How does a binder grip a site where aromatic and aliphatic side chains lie beside acidic residues and the backbone of a strand? It has to fit the greasy surfaces without leaving polar groups buried and unpaired. The target posing this problem is a DUF2917 domain-containing protein from Roseateles, and the binder is a 124-residue nanobody. All structures and binding effects described here are computed predictions, not measurements.

Target sequence: MDSTITRTEITALPGSQRQQLELPASAASQLLKLRPGQRLLVQVSQGCLWLTRDGHLDDIFLPRGAQLQLQQAGNYRLGAFGPADAAVITSAL

Starting nanobody: QVQLQESGGGLVQPGGSLRLSCAASGRTSDTLLMGWFRQAPGKGREFVASIYWRSGSTDYTDSVKGRFTISRDNAKNTMYLQMNNLKPEDTATYYCARAVRIGLSLTNVYRIHWGQGTQVTVSS

Predicted complex (target, then binder):
């Protein structure tokens, strides 16, 4: 059987909803869906993060402690960038 | 657009060696780091090694430490991966990655450019 399946579908909720994502360095990226009108703050608490949006050309690198506000609806893929597992906190805005 | 040209992949016996190269277009001053990732059939893309462009500081995933050496030639804007003592589990498509500043340094947010990948097959 193929890879370890790390499946988390995260939908931003109204208010201050906060979630933590674990991103193993050797695993596939995790899917994060953002609905129209929603905004999400992504904070890297451990390791380093790479992030992409389906249908978009630019991938983003976030070192530990970096933050990025996601404002465009779509499917985002997040994965660890580096030898260490990454951990990411997502907060609804 | 920044482009990454990987080369050096191929078929090799267990215990053999290969040297991958990744040449990047663009200015060296905006590169934070470059790295290698790999993806085997049915698996996710995983980190292999990285090198910070200015300092030369390196990182490796545990499974390749002591066998793989990442290096760079800043003048040629080229990164290398020397792979020694190759094992069947090293079989994968190897992707070059380059993280660059996207403007103001205060944001601590970088753009990643990926290469197209080069195949490494280690087979007895």
């Amino acid at each position: 059987m193929d890879s370890t399946i790390t499946r988390t579908e995260i939908t931003a909720l109204p208010g201050s909803q906060r979630q933590q994502l674990e991103l193993p360095a050797s695993a596939a990226s995790q899917l994060l869906k953002l609905r129209p009108g929603q905004r999400l703050l992504v904070q890297v608490s451990q390791g380093c993060l790479w992030l992409t949006r389906d249908g978009h050309l630019d991938d983003i690198f976030l070192p530990r402690g970096a933050q990025l506000q996601l404002q465009q609806a779509g499917n985002y893929r997040l994965g660890a960038f580096g030898p260490a597992d990454a951990a990411v906190i997502t907060s609804a805005l | 657009q920044v482009q990454l040209q990987e080369s050096g992949g191929g078929l090799v016996q267990p215990g053999g060696s290969l040297r991958l190269s990744c040449a990047a277009s663009g200015r060296t001053s905006d590169t934070l780091l470059m790295g290698w990732f790999r993806q085997a059939p049915g698996k996710g893309r995983e980190f292999v090694a990285s090198i910070y462009w200015r300092s030369g500081s390196t990182d490796y995933t545990d499974s390749v430490k002591g066998r793989f050496t990442i290096s760079r030639d800043n003048a040629k804007n080229t990164m290398y991966l020397q792979m020694n003592n190759l094992k069947p589990e090293d079989t994968a498509t190897y992707y070059c990655a380059r993280a660059v500043r996207i403007g103001l340094s205060l944001t601590n947010v970088y753009r990643i450019h990926w290469g197209q990948g080069t195949q490494v097959t280690v087979s007895s």

Numbering runs sequentially along each chain, without an antibody scheme. At the start, Tyr110 and Ile112 in the binder's third variable loop, CDR3, form backbone hydrogen bonds with target Phe61 and Asp59, respectively. CDR1, CDR2 and framework residues add contacts around target Phe61, Phe81 and Pro83. Each variant is made from the working design, the best so far, and its mutations are carried forward only if it improves on that design.

## Early CDR3

What does A99V+V100T do to the interaction with the target? It is predicted to tighten it greatly, and both mutations enter the working design.

Binder Ala99 touches only target Phe61, whereas valine reaches Phe81 too. Its two extra methyl groups plausibly fill space beside the rings. Position 100 has no lasting contact before or after, but its contribution cannot be separated out.

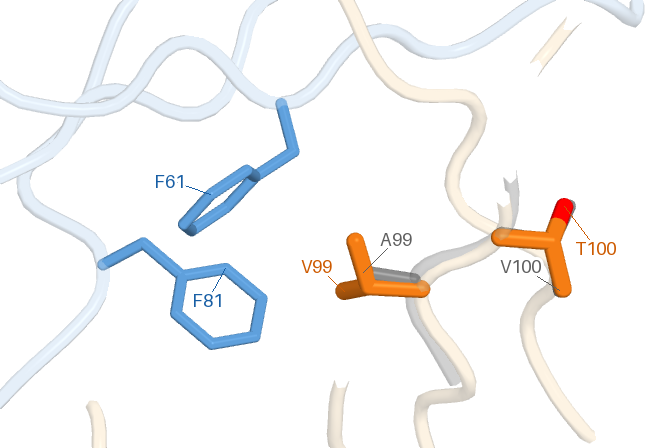
A99V+V100T beside target Phe61 and Phe81, with old side chains gray, new ones orange and target residues blue. In every panel, a dashed line is a polar contact in that particular model; some don't hold up in repeat predictions, and the text doesn't count them.

## Around the aromatic rings

Could L33I+V99K+Y110L+I112M give the binder a tighter hold? No, the predicted hold is far looser.

All four original residues touch target Phe61. The variant cannot be placed reliably, so its contacts are unknown. A charged lysine against aromatic rings is a likely liability, though any of the four could contribute.

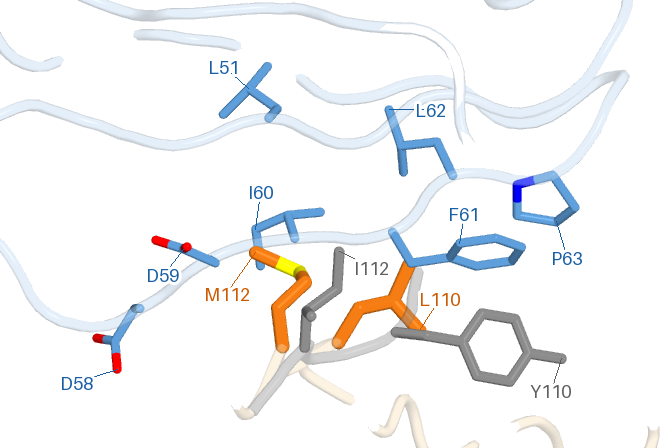
I112M and Y110L laid onto the earlier design's pose, near target Asp59, Ile60, Phe61 and Pro63.

## CDR2 and position 100

Is the Y52D+S55T+S57P+T100V variant a poorer binder than the working design? Yes, it is predicted to be poorer.

None of these binder positions touches the target consistently in either form, so contacts do not explain the loss. Proline might alter the shape of CDR2.

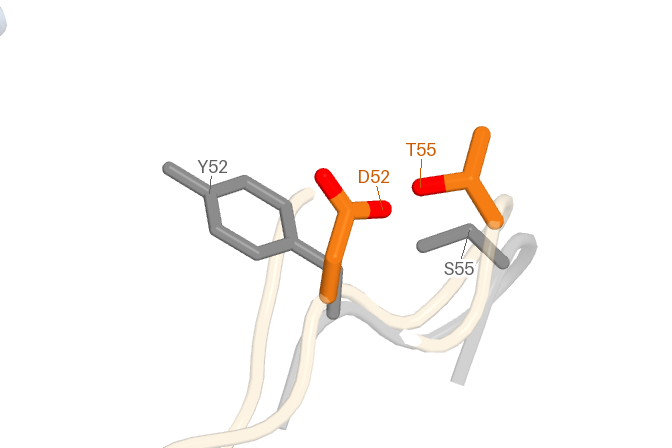
Y52D and S55T, with no target residue close enough to draw.

## Smaller aliphatic side chains

Does V99A+I112V do anything to binding at all? Yes, it sharply weakens predicted binding.

Binder Val99 touches target Phe61 and Phe81, while Ile112 meets both rings plus target Trp50, Asp59 and Ile60. No dependable pose emerges for the variant. Trimming both side chains probably leaves this hydrophobic cluster underfilled.

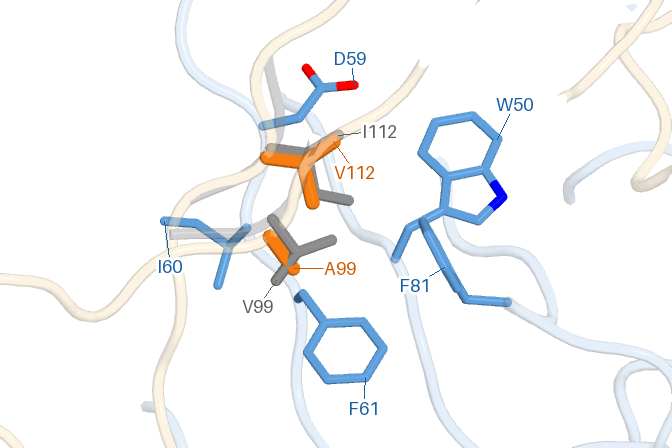
V99A+I112V with target Trp50, Asp59, Ile60, Phe61 and Phe81.

## Across three loops

What does L32Y+D59Y+Y110L+R111N do to the interaction? It loosens the modelled interaction greatly, leaving the binding pose uncertain.

The binder gives up the Tyr110 ring, which rests on target Phe61 and Pro63, and the Arg111 charge, which pairs with target Asp58. It also gains bulk at positions 32 and 59, previously near target Phe61 and Pro83. These effects cannot be untangled.

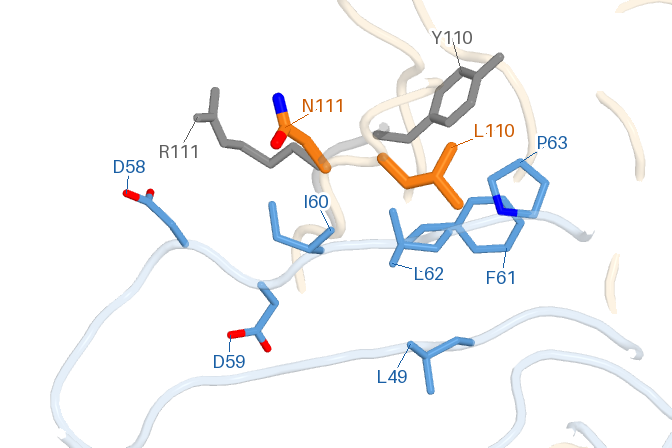
Y110L and R111N laid onto the earlier design's pose, near target Asp58, Phe61 and Pro63.

## Hydrophobic replacements

Could D59M+V99M+N108I+I112F tighten the hold? No, the computed hold is much looser, with no trustworthy pose.

Binder Val99 and Ile112 already meet target Phe61 and Phe81, so larger residues may crowd them. The other mutations remove polar groups beside target Pro83, Pro63 and Ala66, and may share responsibility.

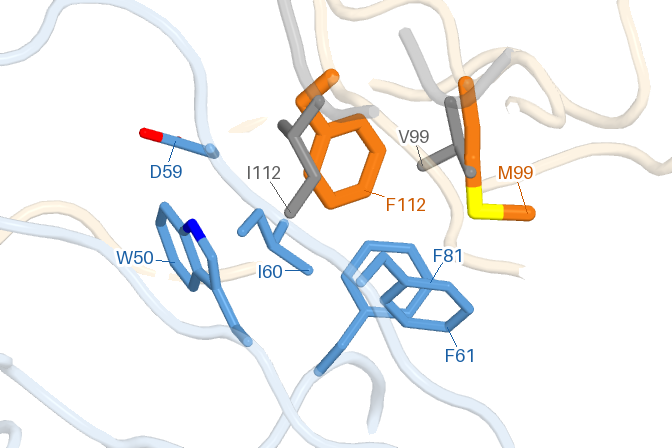
I112F and V99M with target Trp50, Phe61 and Phe81.

## Prolines and a tyrosine in CDR3

Is the G103P+S105Y+N108P+R111S variant a poorer binder than the working design? No, it is predicted to be better, and all four mutations are kept.

Binder Tyr105 reaches target Leu68, where serine made no lasting contact, and framework Arg45 and Trp114 now meet target Trp50. Meanwhile, binder Pro108 only grazes the surface that asparagine touched, Pro103 stays off the target, and Ser111 gives up the salt bridge to target Asp58. New packing and a stiffer loop may outweigh those losses.

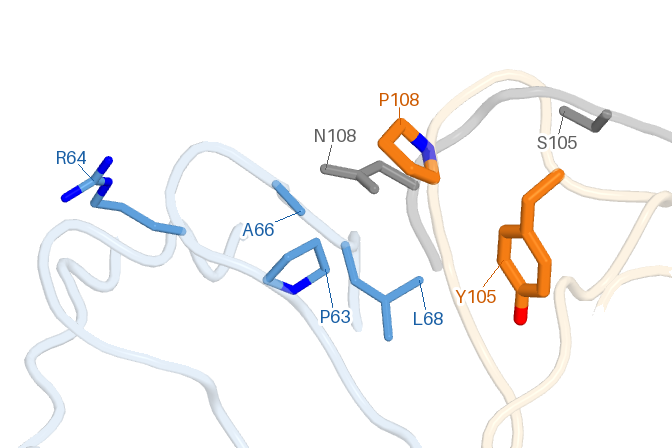
N108P and S105Y with target Pro63, Arg64, Ala66 and Leu68.

## Longer side chains at 111 and 112

Does S111K+I112M affect binding at all? Yes, predicted binding becomes far weaker.

Binder Met112 keeps isoleucine's partners and backbone hydrogen bond, while Lys111 only brushes target Leu57, Asp58 and Asp59, forming no salt bridge. Despite new framework contacts, binder Leu32 and Leu33 both lose target Phe61. Flexible, unbranched methionine may seat the binder differently, though lysine could matter too.

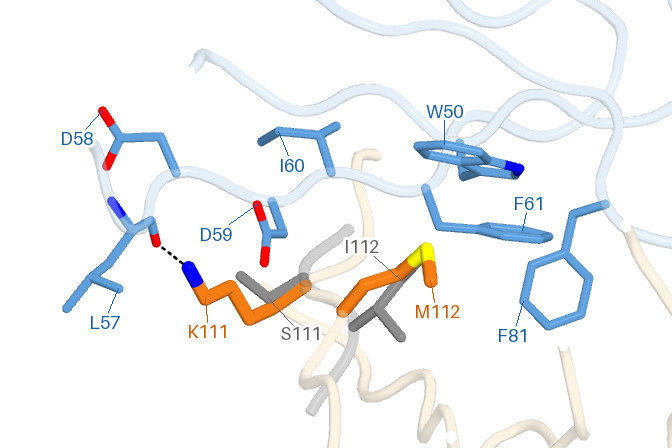
S111K+I112M with target Trp50, Asp58, Asp59, Phe61 and Phe81.

## Shorter side chains at 111 and 112

What does S111G+I112V do to the interaction? It is expected to loosen it greatly.

Binder Val112 retains the backbone bond but loses target Trp50 and Ile60, and binder Val109 also loses Ile60. Gly111, like serine, only skims target Asp59. The missing methyl group at 112 seems important, although glycine may also slacken the loop.

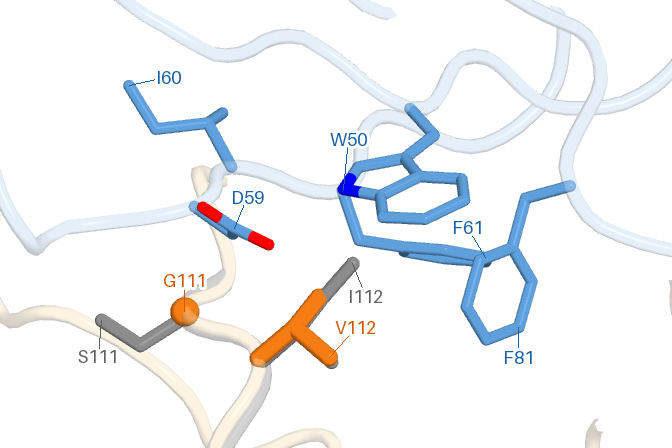
S111G+I112V with target Trp50, Asp59, Ile60, Phe61 and Phe81.

## Glycine at 104

Could L104G give the binder a tighter hold? Yes, the predicted hold is tighter, and Gly104 joins the working design.

Neither leucine nor glycine contacts the target steadily. However, binder Thr107 now settles against target Ala66 and hydrogen-bonds to the backbone of target Gln67. Glycine permits backbone angles that leucine disfavors, which may let the loop bring this neighbor into place.

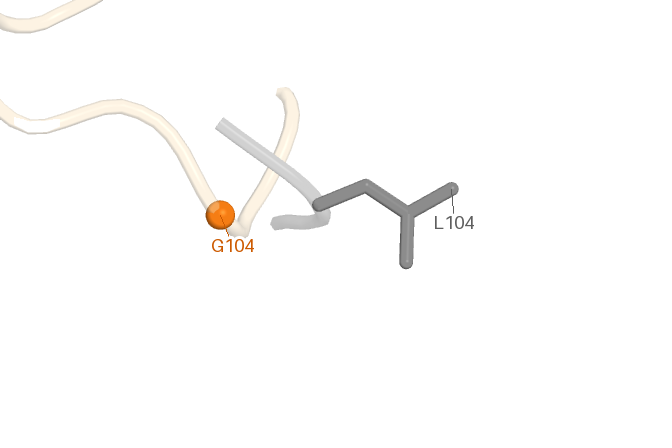
L104G, with no target residue near enough to draw.

## Along CDR3

Is the I102L+Y105F+V109I+S111G variant a poorer binder than the working design? Yes, it is computed to be far poorer.

Binder Ile109 adds target Leu68 to its Leu62 contact, but Phe105 now only grazes Leu68, and Thr107 loses target Ala66. Positions 102 and 111 remain marginal contacts. The larger residue at 109 may displace its neighbors, though no mutation is isolated here.

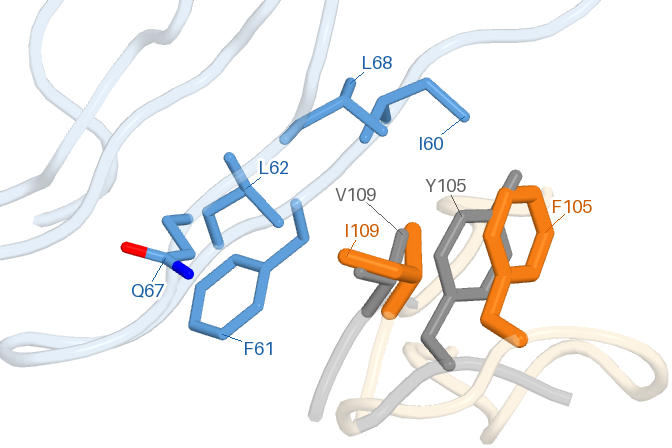
V109I and Y105F with target Ile60, Leu62, Gln67 and Leu68.

## A ring in CDR2

Does D59F do anything to binding at all? Not really; it is predicted to be neutral, so the binder keeps its Asp59.

Either side chain rests against target Pro83, and framework Phe47 gains a contact with target Phe81. This position apparently accepts quite different chemistries, and an extra contact need not bring a benefit.

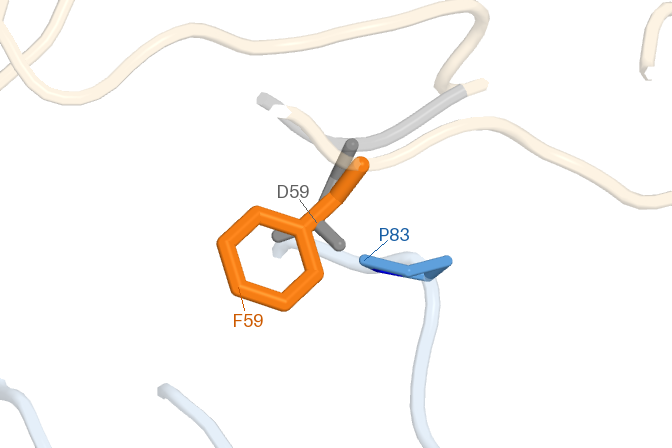
Binder mutation D59F beside target Pro83.

## Polar groups along the interface

What does D59M+Y105Q+V109R+I112Y do to the interaction? It loosens the predicted interaction severely, and the variant has no reliable placement.

Binder Tyr105 and Val109 cover target Leu68 and Leu62, which offer little to glutamine or arginine. Tyrosine may also be too large for the space Ile112 fills. Given the tolerance of D59F, D59M seems the less likely cause.

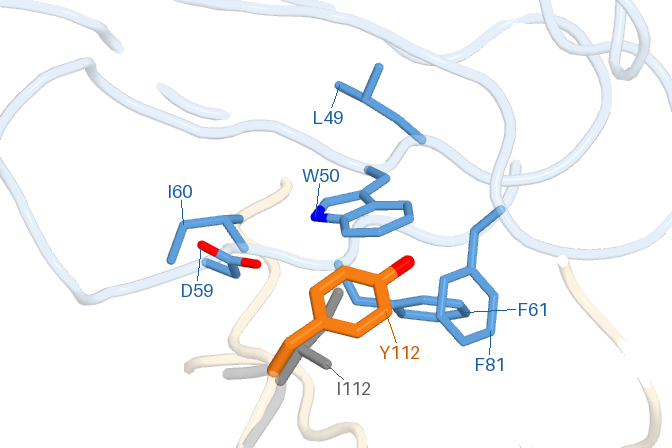
I112Y laid onto the earlier design's pose, among target Trp50, Phe61 and Phe81.

## Histidine at 110

Could Y110H tighten the hold? No, the modelled hold is far looser.

Like tyrosine, histidine touches target Phe61 and Pro63 and keeps the backbone bond to Phe61. The only contact lost is between binder Arg45 and target Trp50, which hardly explains so large an effect. The smaller, more polar ring may cover the same partners less well. As a lone mutation, it shows that the side chain at 110 matters.

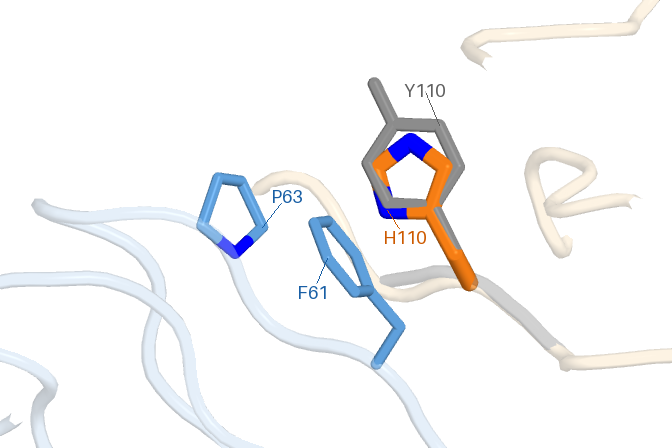
Y110H with target Phe61 and Pro63.

## Aromatics along the loop

Is the I102V+T107F+V109Y+S111Y variant a poorer binder than the working design? Yes, far poorer in the prediction.

Binder Tyr109 spreads across target Ile60, Leu62 and Leu68, and Tyr111 meets target Asp58. But binder positions 102, 105 and 107 lose their contacts, including the hydrogen bond to target Gln67. As with V109I, a larger residue at 109 reaches Leu68 while 105 retreats, suggesting competition for space.

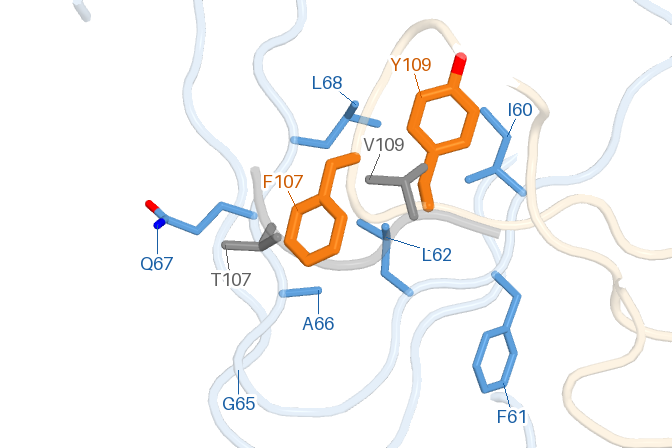
V109Y and T107F with target Ile60, Leu62, Ala66, Gln67 and Leu68.

## CDR1 and late CDR3

Does L32Y+P108V+S111H+I112Y change binding at all? Yes, it greatly weakens computed binding, and no credible pose results.

Binder Leu32 and Ile112 both touch target Phe61, so two tyrosines may overcrowd that ring. Positions 108 and 111 had only light contacts, but could influence loop shape.

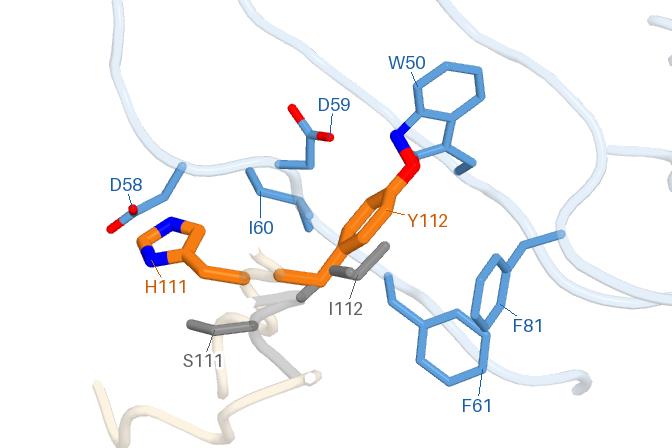
I112Y and S111H with target Trp50, Asp58, Asp59, Phe61 and Phe81.

## Charges beside the rings

What does L32V+L33R+P108G+I112E do to the interaction? It is predicted to loosen it drastically, leaving the new contacts undetermined.

Binder Leu33 and Ile112 both lie against target Phe61 and Phe81. Burying charges there is probably costly, and target Asp59 may repel the glutamate. Shortening Leu32 and freeing the backbone at 108 could add to the loss.

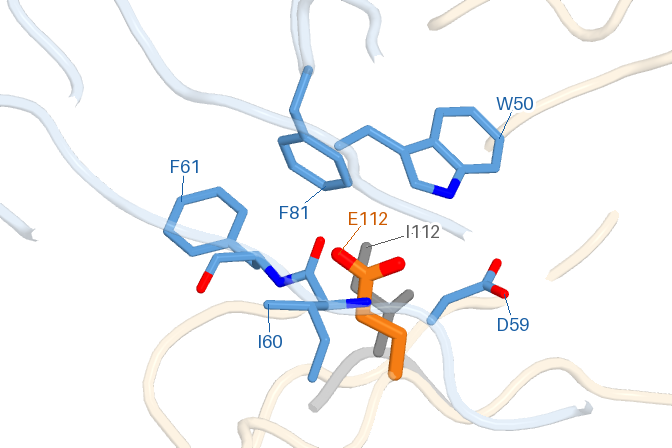
I112E laid onto the earlier design's pose, near target Trp50, Asp59, Phe61 and Phe81.

## The middle of CDR3

Could T100D+G104L+Y105A+P108N give a tighter hold? No, the expected hold is much looser, so the working design stands.

Binder Asn108 regains fuller contact with target Pro63 and Ala66, but Ala105 no longer reaches target Leu68, and Thr107 loses target Ala66 and its bond to Gln67. Positions 100 and 104 stay off the target. The change at Thr107 mirrors the L104G result, supporting an indirect role for glycine.

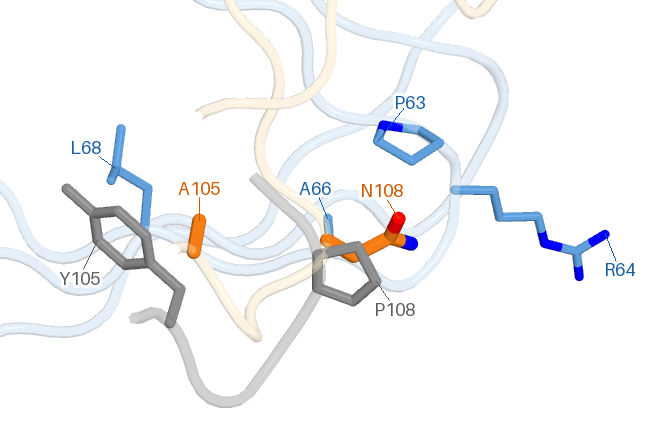
P108N and Y105A with target Pro63, Arg64, Ala66 and Leu68.

## What this target wants

The best design overall carries A99V+V100T+G103P+L104G+S105Y+N108P+R111S. Its interface is modelled with confidence, and it is predicted to bind far better than the starting nanobody.

Final sequence: QVQLQESGGGLVQPGGSLRLSCAASGRTSDTLLMGWFRQAPGKGREFVASIYWRSGSTDYTDSVKGRFTISRDNAKNTMYLQMNNLKPEDTATYYCARVTRIPGYLTPVYSIHWGQGTQVTVSS

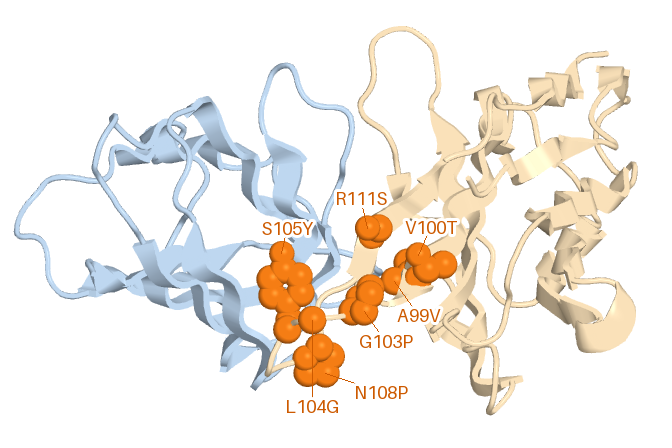
The final complex, with the target pale blue, the binder pale orange and side chains that differ from the start as orange spheres.

The predictions favor closely fitted hydrophobic side chains around target Trp50, Phe61 and Phe81: binder Leu32, Leu33, Val99 and Ile112, supported by framework Phe37, Arg45 and Trp114. They favor tyrosine at binder position 110, with backbone hydrogen bonds from 110 and 112 to the target. Farther along, they favor binder Val109 on target Leu62, Tyr105 on target Leu68, and Thr107 bonded to the backbone of target Gln67, apparently helped by binder Gly104.

Binder position 59 accepts aspartate or phenylalanine, and the salt bridge from 111 appears dispensable. The predictions disfavor histidine at 110, as well as combinations that put new charges or bulky rings into the aromatic cluster or enlarge position 109. Every variant replacing Ile112 fares far worse, though always alongside other mutations, so isoleucine remains the favored choice there.